Client: What surface of the target does this nanobody cover?

Consultant: It covers a patch on an anti-sigma factor antagonist from Pseudonocardiaceae: the end of a helix, the turn and strand after it, and a neighbouring stretch where another helix leads into a strand. All structures and outcomes here are computed rather than measured, with effects on binding inferred by scoring predicted complexes.

Client: Here is the target: MADEADPEQVMDLAVRRHGAARVVEVRGEVDMLTAPALRGRLREELGGAPQLVVVDLTGVTFLGSSGLAVLVAAAQQANDLGVRFRLVCTTRAVIRPLTATGLADVLDTCTTLEQALAGGTTTTPSG

And the starting nanobody: QVQLQESGGGLVQPGGSLRLSCAASGTPGFFNKLGWYRQAPGKERELVASIKGSGDTEYAESVEGRFTISRDNVKNTLYLQMNSLKPEDTAMYYCRDFLRGSWGQGTQVTVSS

Predicted structure:
């Protein structure tokens, strides 16, 4: 029984400030056991009402239904606060569950952190 | 309490144009994937066009080249420019917020010869 498993080896979160944006880096597995920590951290960062929150999922090795629910809820909270919310999605471990659930088209996804940060502070022109 | 309100529908002759709008109220943010659906009498509601937060667009084959979806994130408004309208485009048109699962009340477009 691995009753002393290191939580940092299962999932790790790091938050960095990039100007008016907050970048939440997620590494490891996002499942029923780890999703609450992600939810709590995203609620905290959104509560600060930055102009943009980016969740960088590049280091995620597993994204379960609990994690998907957290990301949807965070996106809804961001809209309610007027905060832009974007995901960096590069790996099959993230893209496949998002695509299979239809959330890849619902959530604002990018393939690079540069892309996610580049559009965060400018108004898209009409038309 | 996000509310979606469509406008811009009406009666138009074949070959004419209309511009539909969908304004969101009750939210400071309208940044997610949005779309236009339509429902003709006796048919199921079908996707006409969608636009992601990134700006990427998709269109139903039946409207490609004639309709243009766009958005104004400052005004929290979604648009559908409809050109070269045909009788087959006659339907109630609905705005959809994919993230919230919300629908507007609809706006009627009637194309009659």
């Amino acid at each position: 029984m691995a009753d002393e498993a290191d939580p940092e080896q299962v999932m790790d979160l790091a938050v960095r400030r990039h100007g008016a944006a907050r970048v939440v880096e997620v590494r490891g597995e996002v499942d029923m056991l780890t999703a609450p920590a992600l939810r709590g951290r995203l609620r905290e960062e959104l509560g600060g009402a930055p102009q943009l929150v980016v969740v960088d999922l590049t280091g995620v090795t597993f994204l379960g239904s609990s994690g998907l629910a957290v990301l949807v809820a965070a996106a809804q909270q961001a809209n309610d606060l007027g905060v832009r919310f974007r995901l960096v999605c590069t790996t099959r471990a993230v893209i496949r569950p998002l695509t299979a659930t239809g959330l890849a088209d619902v959530l604002d996804t990018c393939t690079t952190l540069e892309q996610a940060l580049a559009g965060g502070t400018t108004t898209t022109p009409s038309g | 309490q996000v509310q979606l309100q469509e406008s811009g529908g009406g009666l138009v002759q074949p070959g004419g144009s209309l511009r539909l709008s969908c304004a969101a109220s009750g939210t400071p943010g309208f940044f997610n994937k949005l779309g236009w659906y339509r429902q003709a009498p006796g048919k199921e509601r079908e996707l006409v066009a969608s636009i992601k937060g990134s700006g990427d667009t998709e269109y139903a084959e039946s409207v490609e080249g004639r309709f243009t979806i766009s958005r104004d994130n400052v005004k929290n408004t979604l648009y559908l420019q409809m050109n070269s309208l045909k009788p087959e485009d006659t339907a109630m048109y609905y705005c959809r917020d994919f993230l919230r699962g919300s629908w507007g009340q609809g706006t009627q477009v009637t194309v009659s010869s």

How do they meet?

Consultant: The binder's CDR1 lies along target residues Asn79 to Arg84. Its Lys33 and Lys52 form salt bridges with target Asp105. In CDR3, Leu99 rests against target Ala75, Gln76 and Val106, while Arg100 pairs with target Asp80. Each variant is built on and compared with the incumbent, the best design so far.

Client: What does N32F, in CDR1, do?

Consultant: It is superior by the score and becomes the incumbent. Asn32 hydrogen-bonds to target Asn79, whereas the phenyl ring reaches Ala75, Asn79, Phe85, Leu107 and Asp108, apparently filling a partly hydrophobic hollow. Target Val106 also gains a backbone hydrogen bond with binder Lys33 and contact with binder Phe98.

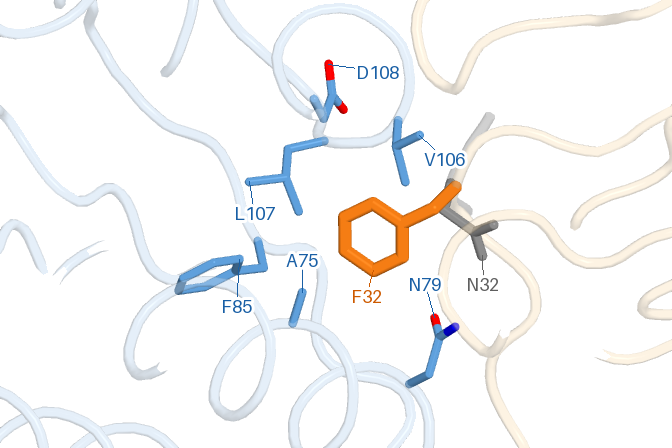
N32F is shown near target Ala75, Asn79, Phe85 and Leu107, with the old side chain gray, the new one orange and target residues blue. Dashes in these pictures mark polar contacts in a single prediction; only those that persist from model to model count as bonds in the text.

Client: And T27M, in the same loop?

Consultant: That variant is far inferior by the score. Thr27 hydrogen-bonds to the backbone of target Asn79; methionine, having no hydroxyl, merely leans on that residue. Binder Gly29 also loses its backbone bond there, so threonine may help position the loop.

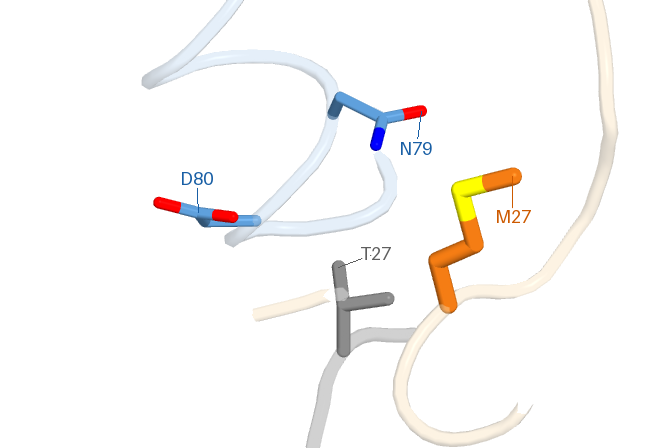
T27M is shown beside target Asn79 and Asp80.

Client: What about F31W in CDR1 with L99S in CDR3?

Consultant: By the score, the pair is far inferior, and no reliable pose emerges. In the incumbent, Phe31 lies against target Gly82, Val83 and Arg84, and Leu99 sits between the two target helices. Tryptophan may be too bulky or serine too small, but their effects cannot be separated.

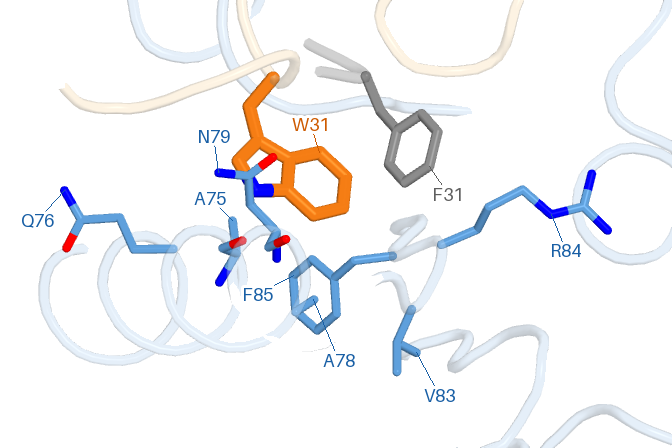
F31W is shown with target Asn79, Val83, Arg84 and Phe85.

Client: How does F31H fare alone?

Consultant: It is inferior by the score. Histidine keeps contact with target Arg84 but loses Gly82, Val83 and the backbone bond to Asn79. New backbone bonds from binder Gly53 and Leu99 do not compensate. The smaller, more polar ring probably covers the turn less well.

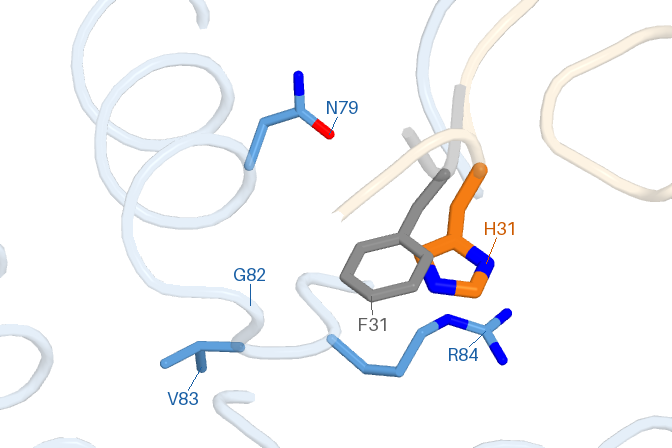
F31H is shown with target Asn79, Gly82, Val83 and Arg84.

Client: Suppose P28T and F31Y are combined with F98W in CDR3?

Consultant: The result is inferior by the score. The pose shifts, and Thr28 trades proline's packing on target Asp80, Leu81 and Gly82 for a hydrogen bond to the Gly82 backbone. Tyr31 touches only target Arg84, while Trp98 retains target Val106. Binder Phe32 loses target Phe85 and Asp108, which may matter, but no single mutation can be blamed.

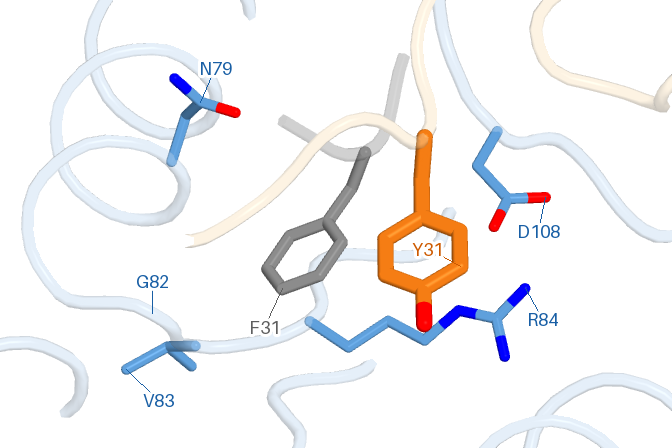
F31Y is shown near target Gly82, Val83, Arg84 and Asp108.

Client: What happens with L99R?

Consultant: It is far inferior by the score, with no dependable placement of the nanobody. Leucine fits against target Ala75, Gln76 and Val106, a largely nonpolar spot that probably accommodates a long, charged side chain poorly.

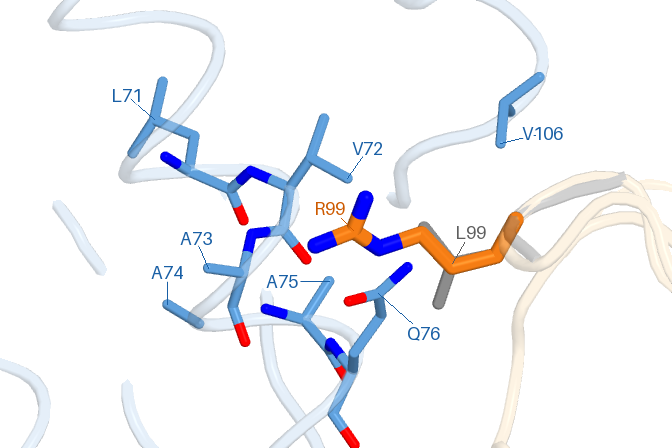
L99R is overlaid on the earlier design's pose, near target Val72, Ala75, Gln76 and Val106.

Client: And next door, F98N?

Consultant: This too is far inferior by the score, and the pose is uncertain. Phe98 touches only target Val106, so that contact hardly explains so large a drop. The ring might also support the binder's own loops in a way asparagine cannot.

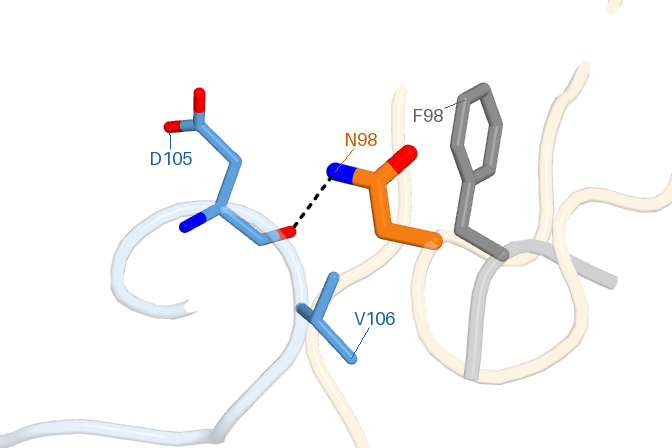
F98N is shown beside target Asp105 and Val106.

Client: What about P28R with F31Y?

Consultant: This pair is superior by the score, and both mutations join Phe32 in the incumbent. Arg28 still lies against target Asp80 and Leu81 and adds a backbone hydrogen bond with Asn79. Tyr31 preserves the phenylalanine contacts and adds a hydrogen bond to the backbone of target Gly82. Binder Gly53 gains a backbone bond with target Asp105, though binder Phe98 loosens. Tyr31 also appears in the shifted, inferior variant, so any benefit seems to depend on its company.

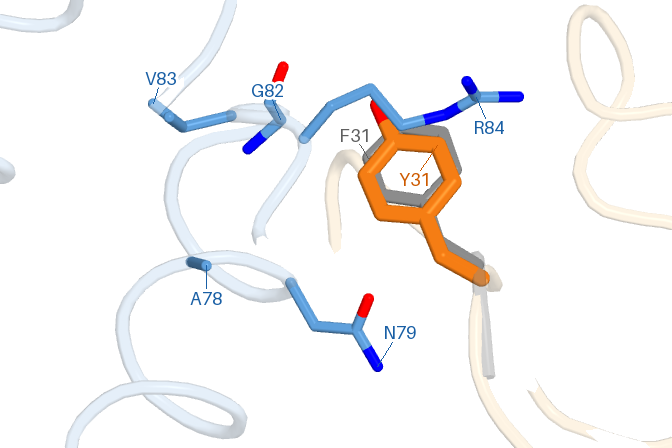
F31Y is shown with target Asn79, Gly82, Val83 and Arg84.

Client: From there, what does R28S do?

Consultant: It leaves the design far inferior by the score. Serine keeps the backbone bond with target Asn79 and adds a bond to the Asp80 backbone, but gives up packing on Asp80 and Leu81. Binder Tyr31 also loses its bond to target Gly82. Covering the helix end seems more valuable than an extra polar contact.

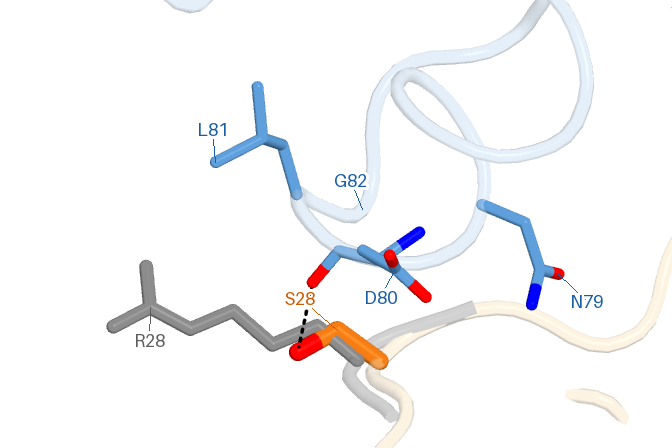
R28S is shown with target Asn79, Asp80, Leu81 and Gly82.

Client: And R28T, Y31F and F32N together?

Consultant: That combination is inferior by the score. Thr28 hydrogen-bonds to target Asp80 and touches Leu81 and Gly82. Phe31 lacks the hydroxyl for bonding to target Gly82, and Asn32 reaches only target Asn79. Backbone bonds to target Asp105 and Val106 disappear too. Emptying the hollow plausibly contributes, given the effect of N32F alone.

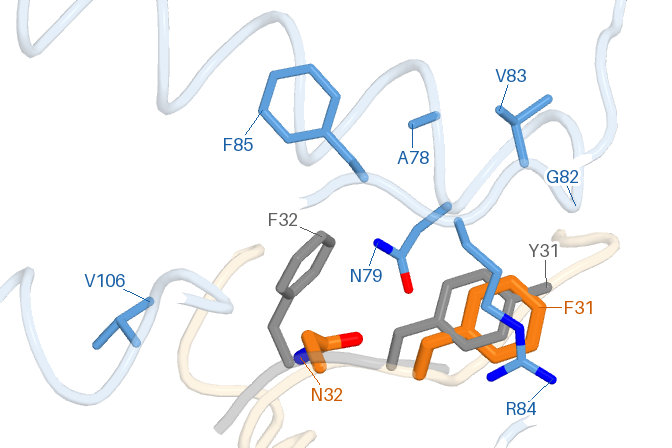
Y31F and F32N are shown near target Asn79, Gly82, Arg84 and Phe85.

Client: What if all three loops change, with F32I, K52Y and L99Y?

Consultant: The variant is far inferior by the score and has no trustworthy pose. It replaces the ring that meets target Phe85 and Leu107, removes the charge paired with target Asp105, and enlarges the side chain beside target Val106. Any of these could be responsible.

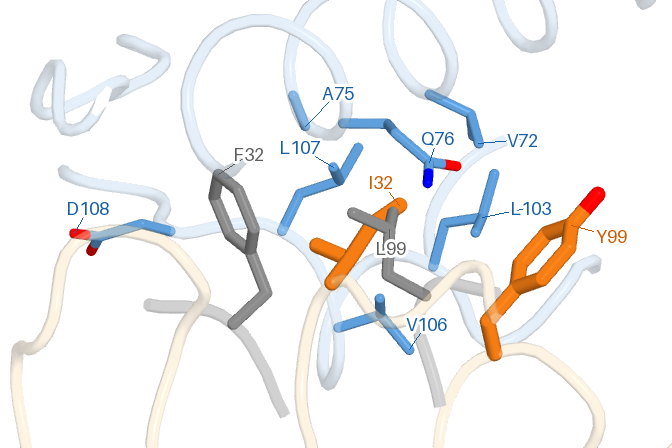
F32I and L99Y are shown with target Ala75, Gln76, Val106 and Leu107.

Client: How about G55Y in CDR2, with F98Y and R100Q?

Consultant: By the score it is far inferior, and its new contacts cannot be read reliably. In the incumbent, Gly55 has no steady partner, Phe98 grazes target Val106, and Arg100 bonds with target Gln76 and Asp80. Glutamine cannot keep that salt bridge, but either tyrosine might instead disturb a loop, so the cause stays open.

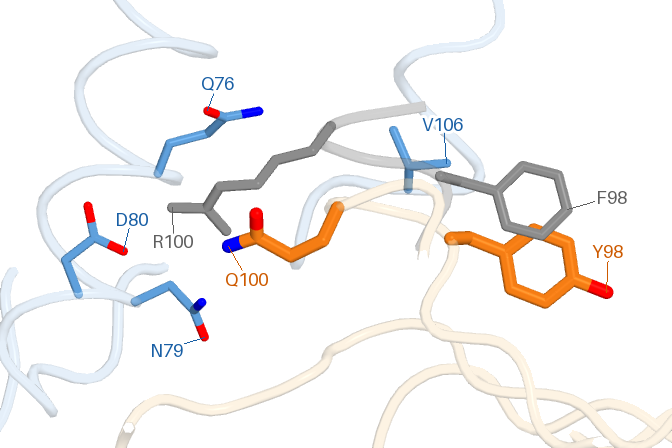
R100Q and F98Y are shown near target Gln76, Asn79, Asp80 and Val106.

Client: What comes of Y31N, F32Q and R100K?

Consultant: Together they are far inferior by the score. Asn31 hydrogen-bonds to the backbone of target Val83, and Gln32 to those of target Phe85 and Asp108. Lys100 keeps the salt bridge to target Asp80 but loses Gln76. Most packing from the two rings is gone, and the new polar bonds apparently cannot replace it.

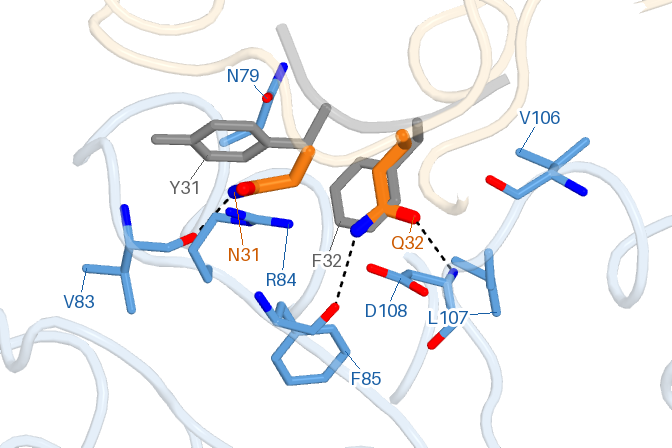
Y31N and F32Q are shown with target Val83, Arg84, Phe85 and Asp108.

Client: And S54N with G55H, both in CDR2?

Consultant: They come out about level by the score, so the incumbent stays. Ser54 brushes target Leu107 and Asp108, while Asn54 brushes only the latter, and binder position 55 still finds no steady partner. Binder Arg28 and Gly53 lose backbone bonds as Phe98 regains target Val106, with little net effect.

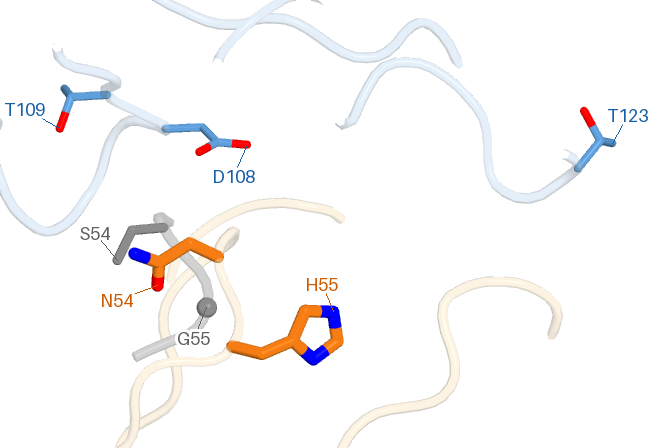
S54N and G55H are shown near target Asp108, Thr109 and Thr123.

Client: What is the effect of G29L, F30Y and Y31P, all in CDR1?

Consultant: That variant is far inferior by the score, with no credible pose. In the incumbent, Gly29 and Tyr31 bond to target Asn79 through their backbones, while Phe30 scarcely reaches it. Proline removes both an aromatic ring and a backbone NH, and leucine restricts a flexible glycine site, so the loop may lose its shape.

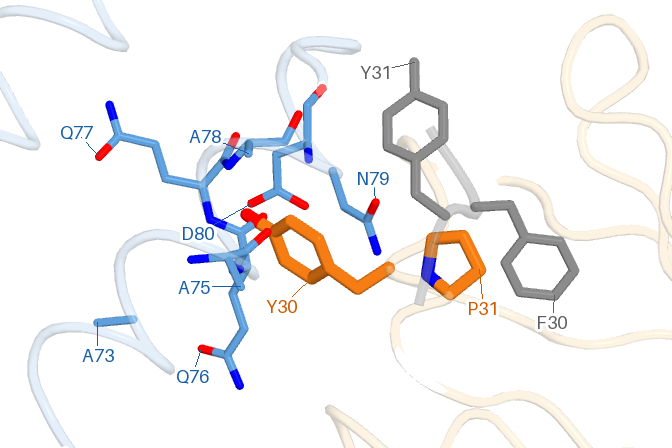
Y31P and F30Y are overlaid on the earlier design's pose, near target Gln76, Asn79 and Asp80.

Client: What does S54N do alone?

Consultant: It is essentially tied by the score and is not kept. Asparagine skims target Thr109 as well as Leu107 and Asp108, and binder Phe98 again settles on target Val106. Swapping small polar residues at this rim seems to matter little.

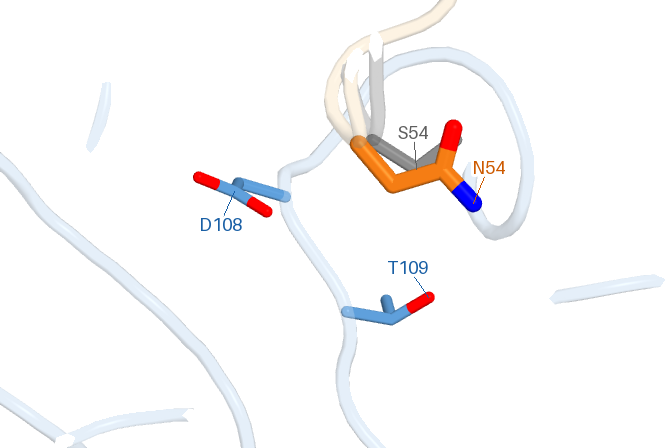
S54N is shown beside target Asp108 and Thr109.

Client: How do R28K, S54N and R100S fare?

Consultant: They are superior by the score, and all three are kept. Lys28 preserves arginine's contacts with target Asn79, Asp80 and Leu81, Asn54 stays at the rim, and Phe98 packs against target Val106. Ser100 gives up the bonds to target Gln76 and Asp80. These contacts do not explain the gain, and since S54N alone is neutral, the other mutations or the combination probably account for it.

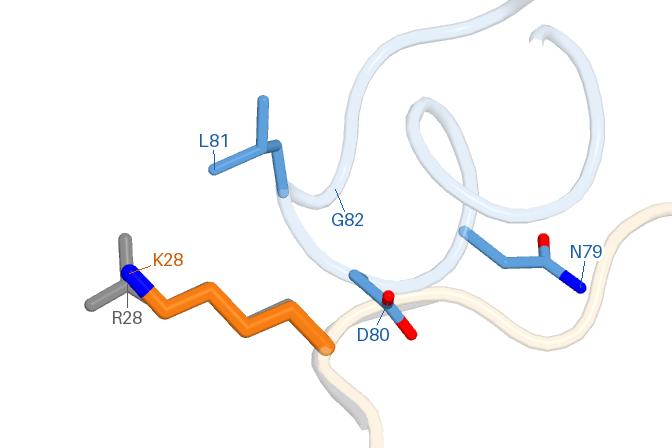
R28K is shown with target Asn79, Asp80, Leu81 and Gly82.

Client: Which design is best overall?

Consultant: That one, which is far superior to the start by the score and carries P28K, F31Y, N32F, S54N and R100S: QVQLQESGGGLVQPGGSLRLSCAASGTKGFYFKLGWYRQAPGKERELVASIKGNGDTEYAESVEGRFTISRDNVKNTLYLQMNSLKPEDTAMYYCRDFLSGSWGQGTQVTVSS

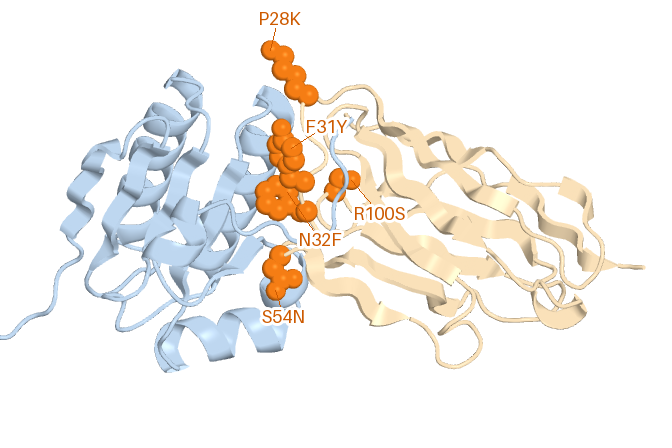
The whole final complex is shown with the target pale blue, the binder pale orange and the side chains that differ from the start as orange spheres.

Client: So what does this target want from a binder?

Consultant: The predictions favor a CDR1 that hydrogen-bonds around target Asn79 and covers the nearby surface. On the binder, that means Thr27, Gly29, a long lysine or arginine at 28, Tyr31 over the turn, and Phe32 beside target Phe85 and Leu107. They also favor keeping Lys33 and Lys52 near target Asp105, and hydrophobic Phe98 and Leu99 at target Val106. Binder position 54 accepts serine or asparagine, and the salt bridge from 100 is dispensable. They disfavor methionine at 27, serine at 28, arginine at 99, and smaller polar replacements for the rings at 31, 32 and 98, even where those add hydrogen bonds.